Engineer: The target is the SseB protein N-terminal domain-containing protein from Nocardiaceae.

Target sequence: MDIVDSGPLRSEIAAFYSGFGQADVLRAAVRDSLLIVPITSDDRVWTSTVRGVRWMTAFTTLAEYAAFENARGVDADAVYRHHTVRGRWLVDYAEQRPDPTGVLVDIAGARPMAFPPRVDEAEGPAGV

Starting binder sequence: MRWEDLSPEEKRMIRVFRSGPPDGKEQAEYLRRLADESDDPAFRDLLRSFARKAARAAEEAAQ

Analyst: Every structure and every verdict on binding here is computed, not measured by experiment.

Engineer: What does the binder mutation I to D at position 14 do?

Analyst: It ranks about the same, so the start remains the running best. In the binder's first helix, I14 lies against target P117, while aspartate meets target V119 instead. That greasy contact with the proline appears dispensable.

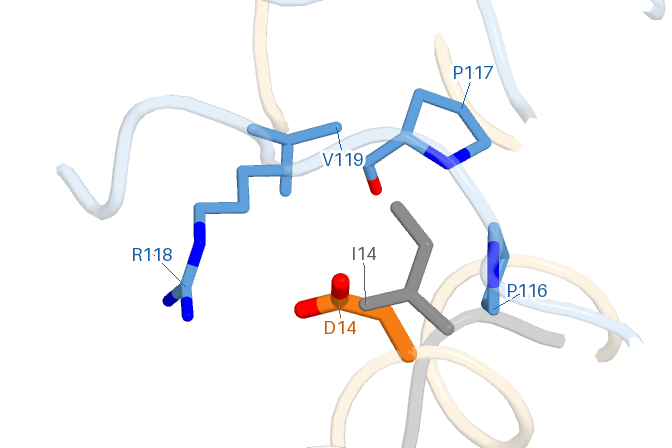
I to D at position 14, with the old side chain gray, the new one orange, and target P116, P117, R118 and V119 blue. Dashes in these pictures mark polar contacts in a single prediction; the description keeps to bonds found in a majority of the models.

Engineer: How about G to F at position 24 with E to D at position 37?

Analyst: The pair ranks better and becomes the running best. Both sit in the second helix. Glycine has no lasting target contact, whereas phenylalanine rests on target F16 and Y17. The shorter acid keeps the salt bridge to target R51. Aromatic packing is a plausible reason, but this trial cannot separate the mutations.

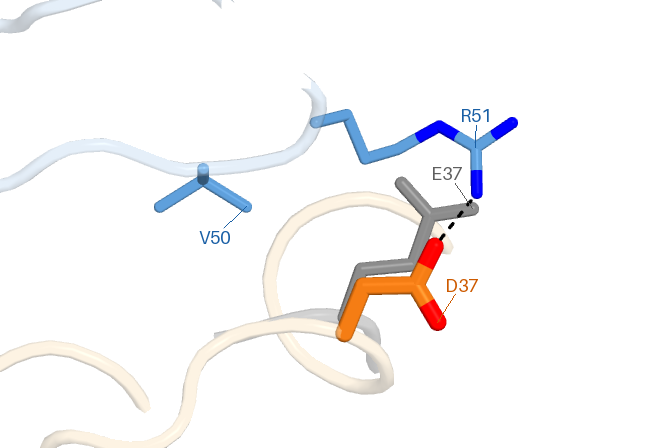
E to D at position 37, with target V50 and R51.

Engineer: And R to I at position 15 with R to L at position 18?

Analyst: That ranks far worse and is dropped. These first-helix arginines only graze the target, R15 at V128 and R18 at V119 and E121, yet without them the binder cannot be placed reliably. The contacts do not explain so large a loss.

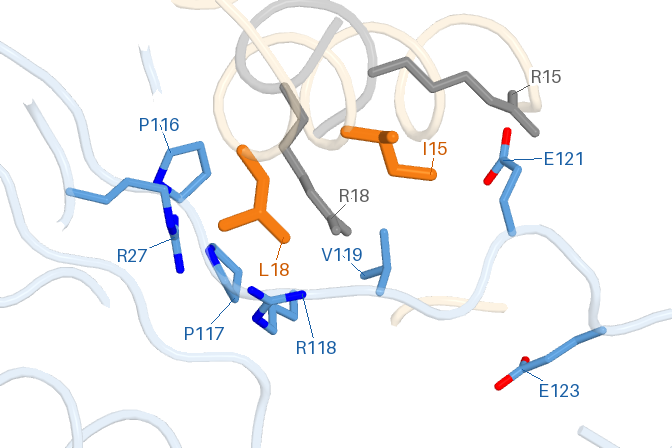
R to I at position 15 and R to L at position 18, with target R27, P116, P117, R118, V119, E121 and E123.

Engineer: What about M to F at position 13 with F to W at position 43?

Analyst: The ranking hardly moves, and neither is kept. In the third helix, tryptophan retains most of phenylalanine's partners, reaches target T57 and F68, and hydrogen bonds to target S48. Meanwhile, binder position 13 gives up target W55 and only brushes P116. A gain and a loss may cancel, or both may be neutral.

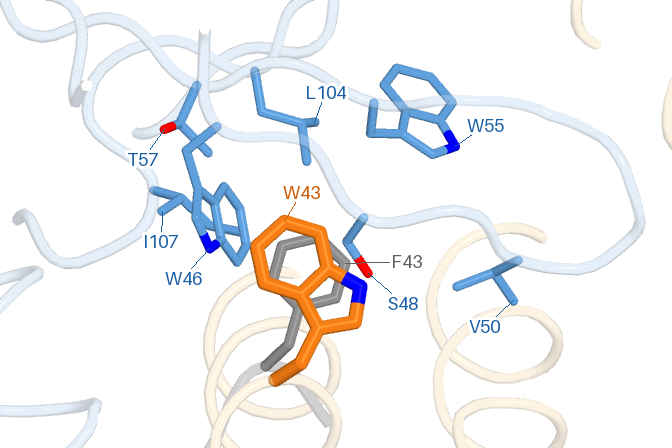
F to W at position 43, with target W46, S48, V50, W55, T57, L104 and I107.

Engineer: What happens with E to A at position 10?

Analyst: It is predicted to strengthen binding greatly and joins the running best. The first-helix glutamate lies against target V53 and P100. Alanine keeps only P100, while binder M13 gains target V53 and binder F17 gains target W55. Removing a charge from this nonpolar patch probably lets its neighbours settle in.

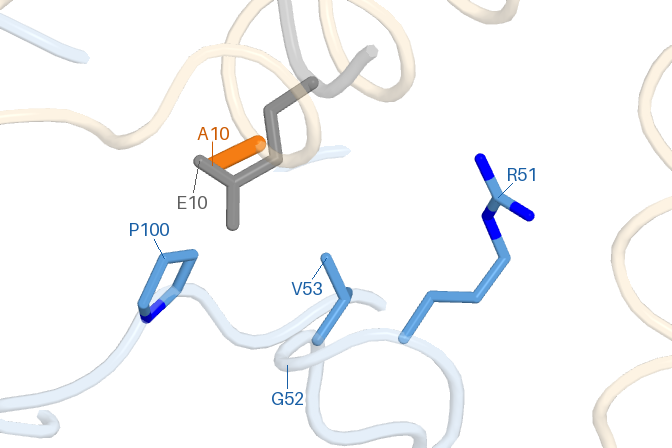
E to A at position 10, with target R51, G52, V53 and P100.

Engineer: And L to W at position 34?

Analyst: It ranks worse, so leucine stays. This second-helix site keeps target V50 and W55 but trades R51 for L104. Binder A10, M13 and D37 also lose packing, suggesting that the bulky ring displaces nearby parts of the interface.

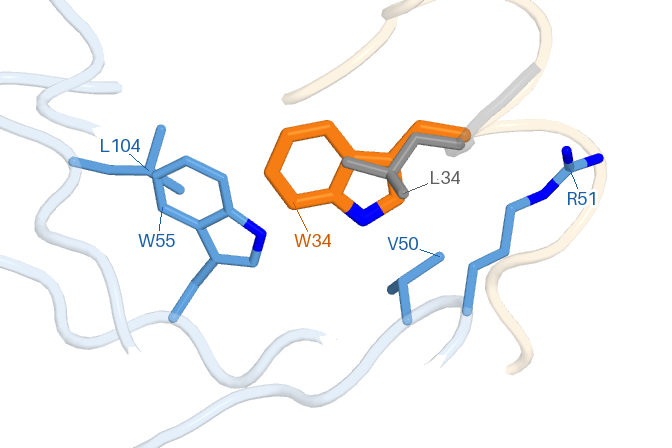
L to W at position 34, with target V50, R51, W55 and L104.

Engineer: How does R to E at position 18 fare?

Analyst: It is predicted to weaken binding and is left out. Either side chain only skims target P116 and the tail beyond it, so direct contacts offer little explanation. That tail is acidic and may disfavor another negative charge.

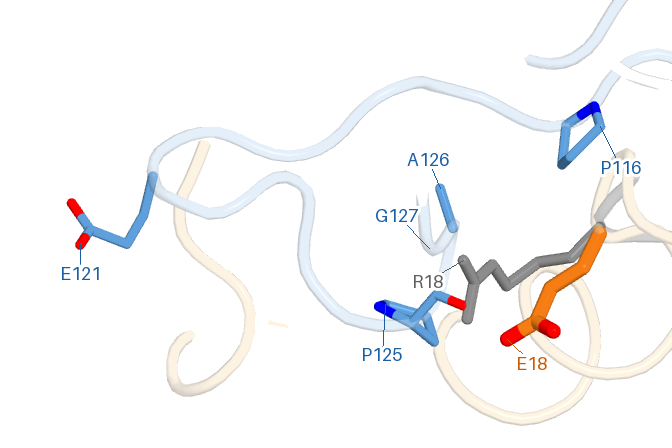
R to E at position 18, with target P116, E121, P125, A126 and G127.

Engineer: What of A to P at position 10 with L to Y at position 46?

Analyst: Together they rank worse, and neither carries forward. Proline adds contact with target V53. In the third helix, tyrosine keeps leucine's partners, target F68, A71, I107 and A108, and hydrogen bonds to the target backbone at F68 and R72. Binder L6, however, loses target V119. Proline may strain its helix, or tyrosine may crowd its site.

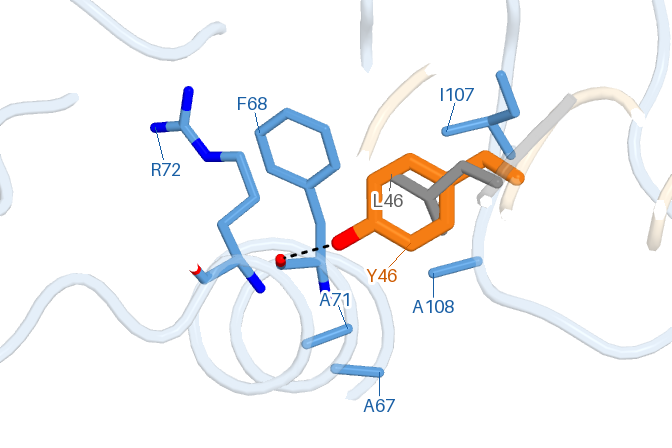
L to Y at position 46, with target A67, F68, A71, R72, I107 and A108.

Engineer: And K to Y at position 53?

Analyst: This ranks worse, so lysine remains. Both side chains reach from the third helix to target A110 and P112, but tyrosine lacks lysine's hydrogen bond to the target G109 backbone. A backbone hydrogen bond between binder M1 and target D120 also disappears. These polar losses may explain the drop.

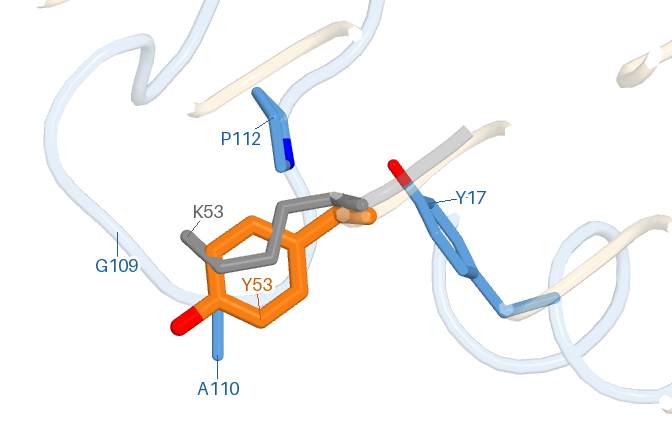
K to Y at position 53, with target Y17, G109, A110 and P112.

Engineer: What does L to M at position 34 do?

Analyst: Methionine ranks better and enters the running best. It keeps target V50 and W55 and lets go of R51, while binder A10 and M13 lose some packing. The contacts alone do not explain the gain. A flexible, unbranched chain may fit more easily than leucine or tryptophan.

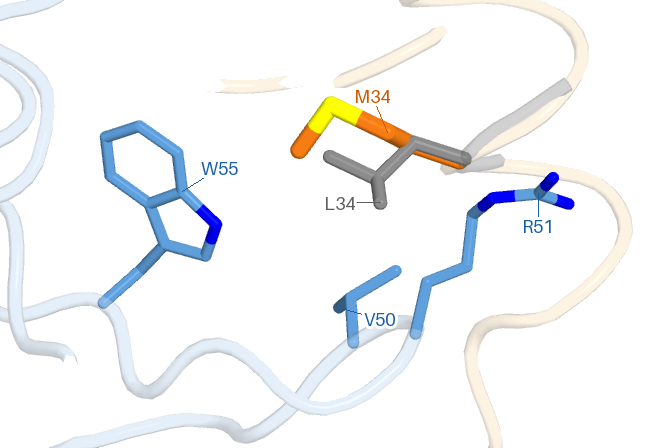
L to M at position 34, with target V50, R51 and W55.

Engineer: How about M to E at position 13 with D to E at position 37?

Analyst: The pair is predicted to weaken binding sharply and is discarded. Binder M13 rests on target V53 and W55, where glutamate finds no stable partner. Binder E37 still touches target R51, but without the salt bridge. A charge probably suits that hydrophobic strand poorly, though either mutation could contribute.

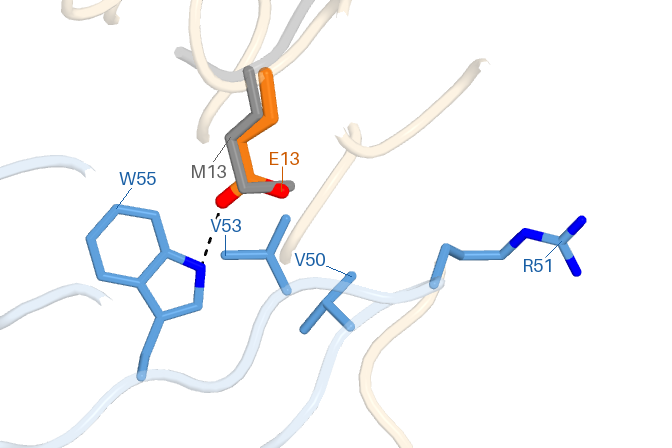
M to E at position 13, with target V50, R51, V53 and W55.

Engineer: And F to L at position 17?

Analyst: Leucine ranks worse, so phenylalanine stays in the first helix. Both touch target A114 and P116, and leucine even adds W55. No lost partner accounts for the result, but a broad ring may cover this surface more snugly.

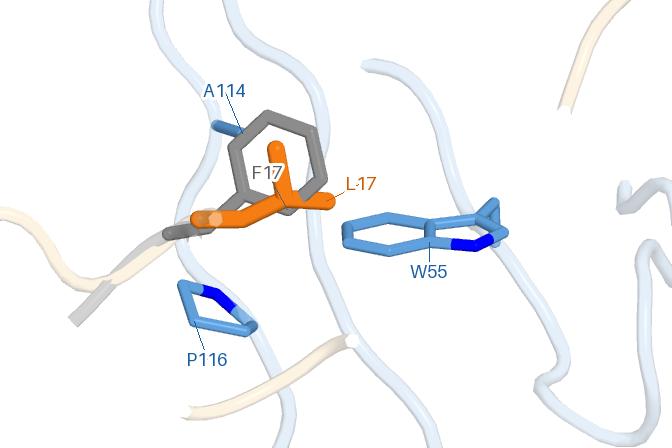
F to L at position 17, with target W55, A114 and P116.

Engineer: What about I to L at position 14 with F to I at position 24?

Analyst: They rank far worse, leaving the running best unchanged. Binder L14 keeps target P117 and adds V53 and V119. Binder I24 keeps target Y17 but loses F16, which also parts from binder P22. Uncovering that aromatic patch is a likely cost, although this trial does not isolate it.

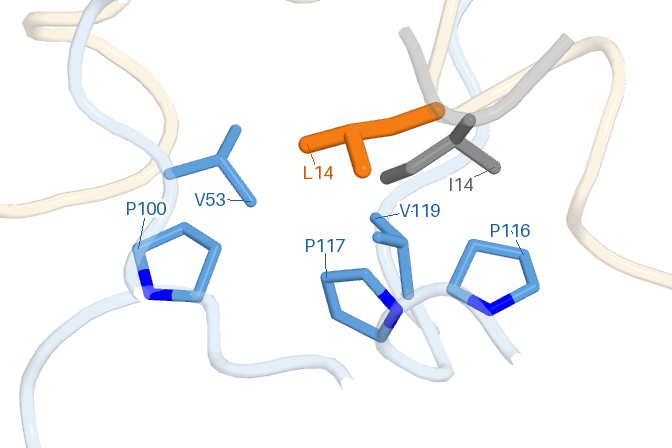
I to L at position 14, with target V53, P100, P116, P117 and V119.

Engineer: And P to A at position 22 with F to H at position 43?

Analyst: Predicted binding weakens greatly, and neither is kept. In the binder's loop, alanine loses proline's contact with target F16. Histidine holds target W46 and S48 but loses V50, L104 and I107. Its smaller, more polar ring may suit that hydrophobic pocket poorly, and the loop change may add to the loss.

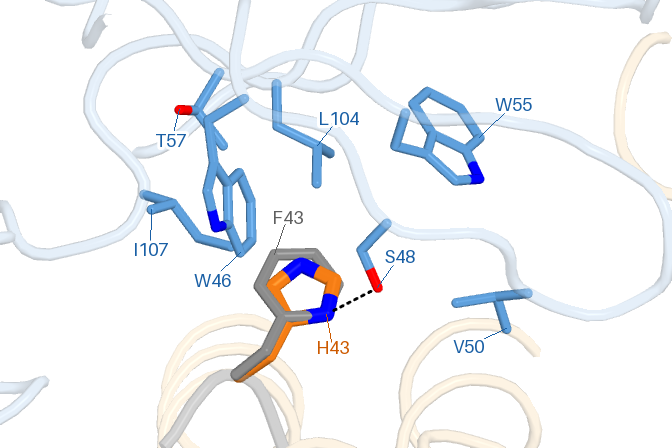
F to H at position 43, with target W46, S48, V50, W55, T57, L104 and I107.

Engineer: How does E to L at position 4 fare?

Analyst: It ranks about level and is not adopted. Glutamate in the binder's opening loop just grazes target P125, and leucine finds no lasting partner, so the site seems peripheral.

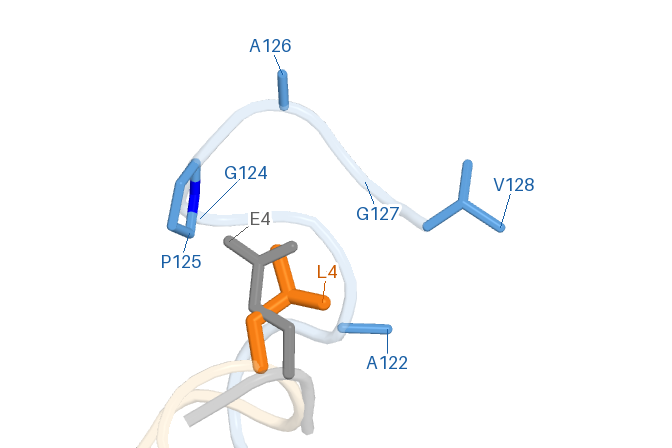
E to L at position 4, with target A122, G124, P125, A126, G127 and V128.

Engineer: What happens with Y to E at position 30?

Analyst: It ranks better and becomes part of the running best. The second-helix tyrosine only brushes target R51, and glutamate makes no persistent contact. Target V50 gains binder M13 and loses binder F43. Longer-range attraction to target R51 is possible, but the contacts give no clear cause.

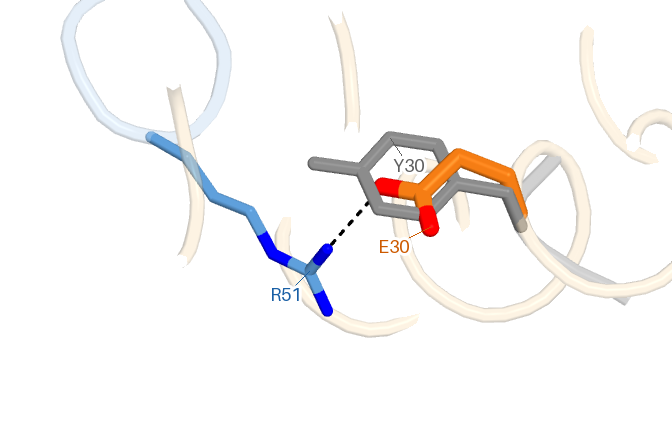
Y to E at position 30, with target R51.

Engineer: And F to P at position 24?

Analyst: Proline is predicted to weaken binding, so phenylalanine stays. Packing against target F16 and Y17 vanishes at this position, and binder A57 also loses target Y17. This supports a role for the ring, though proline may alter the backbone too.

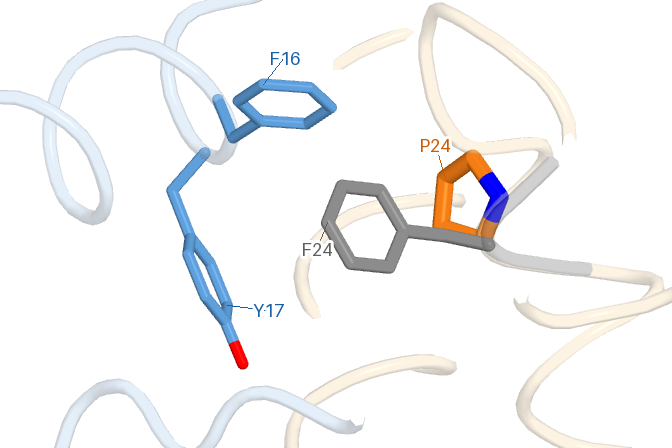
F to P at position 24, with target F16 and Y17.

Engineer: Which design ranks best overall?

Analyst: The one combining E to A at position 10, G to F at position 24, Y to E at position 30, L to M at position 34 and E to D at position 37. It ranks far better than the start, with a confidently predicted interface.

Its sequence: MRWEDLSPEAKRMIRVFRSGPPDFKEQAEELRRMADDSDDPAFRDLLRSFARKAARAAEEAAQ

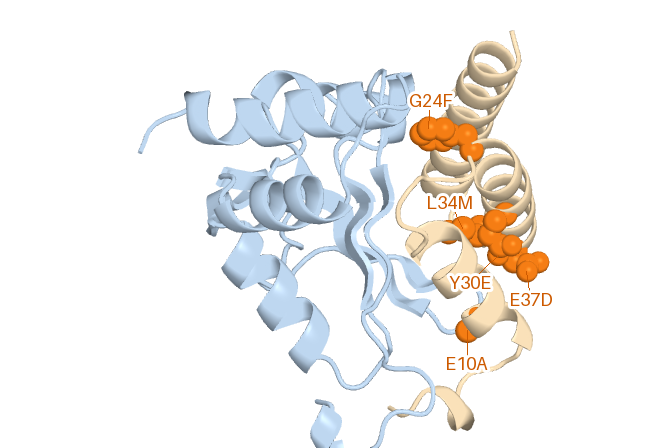
The whole final complex, with the target pale blue, the binder pale orange and side chains that differ from the start as orange spheres.

Engineer: What does this target want from a binder?

Analyst: The predictions favor broad hydrophobic coverage. Aromatic rings suit binder position 24 against target F16 and Y17, position 17 against target W55, A114 and P116, and position 43 among target W46, L104 and I107. Methionines at binder positions 13 and 34 cover target V50 and W55, with a small alanine preferred at 10. Binder L46 and F50 extend the packing, though neither is varied alone.

Around that core, the predictions favor binder K53 bonding to the target G109 backbone, an acid at 37 paired with target R51, and glutamate over tyrosine at 30. Binder R15 and R18 form salt bridges with target E121 in the final model.

They disfavor tryptophan at binder position 34, leucine at 17, glutamate at 18, tyrosine at 53 and loss of the ring at 24. Paired mutations also caution, less directly, against glutamate at 13, histidine at 43 and replacing both R15 and R18 with hydrophobic side chains.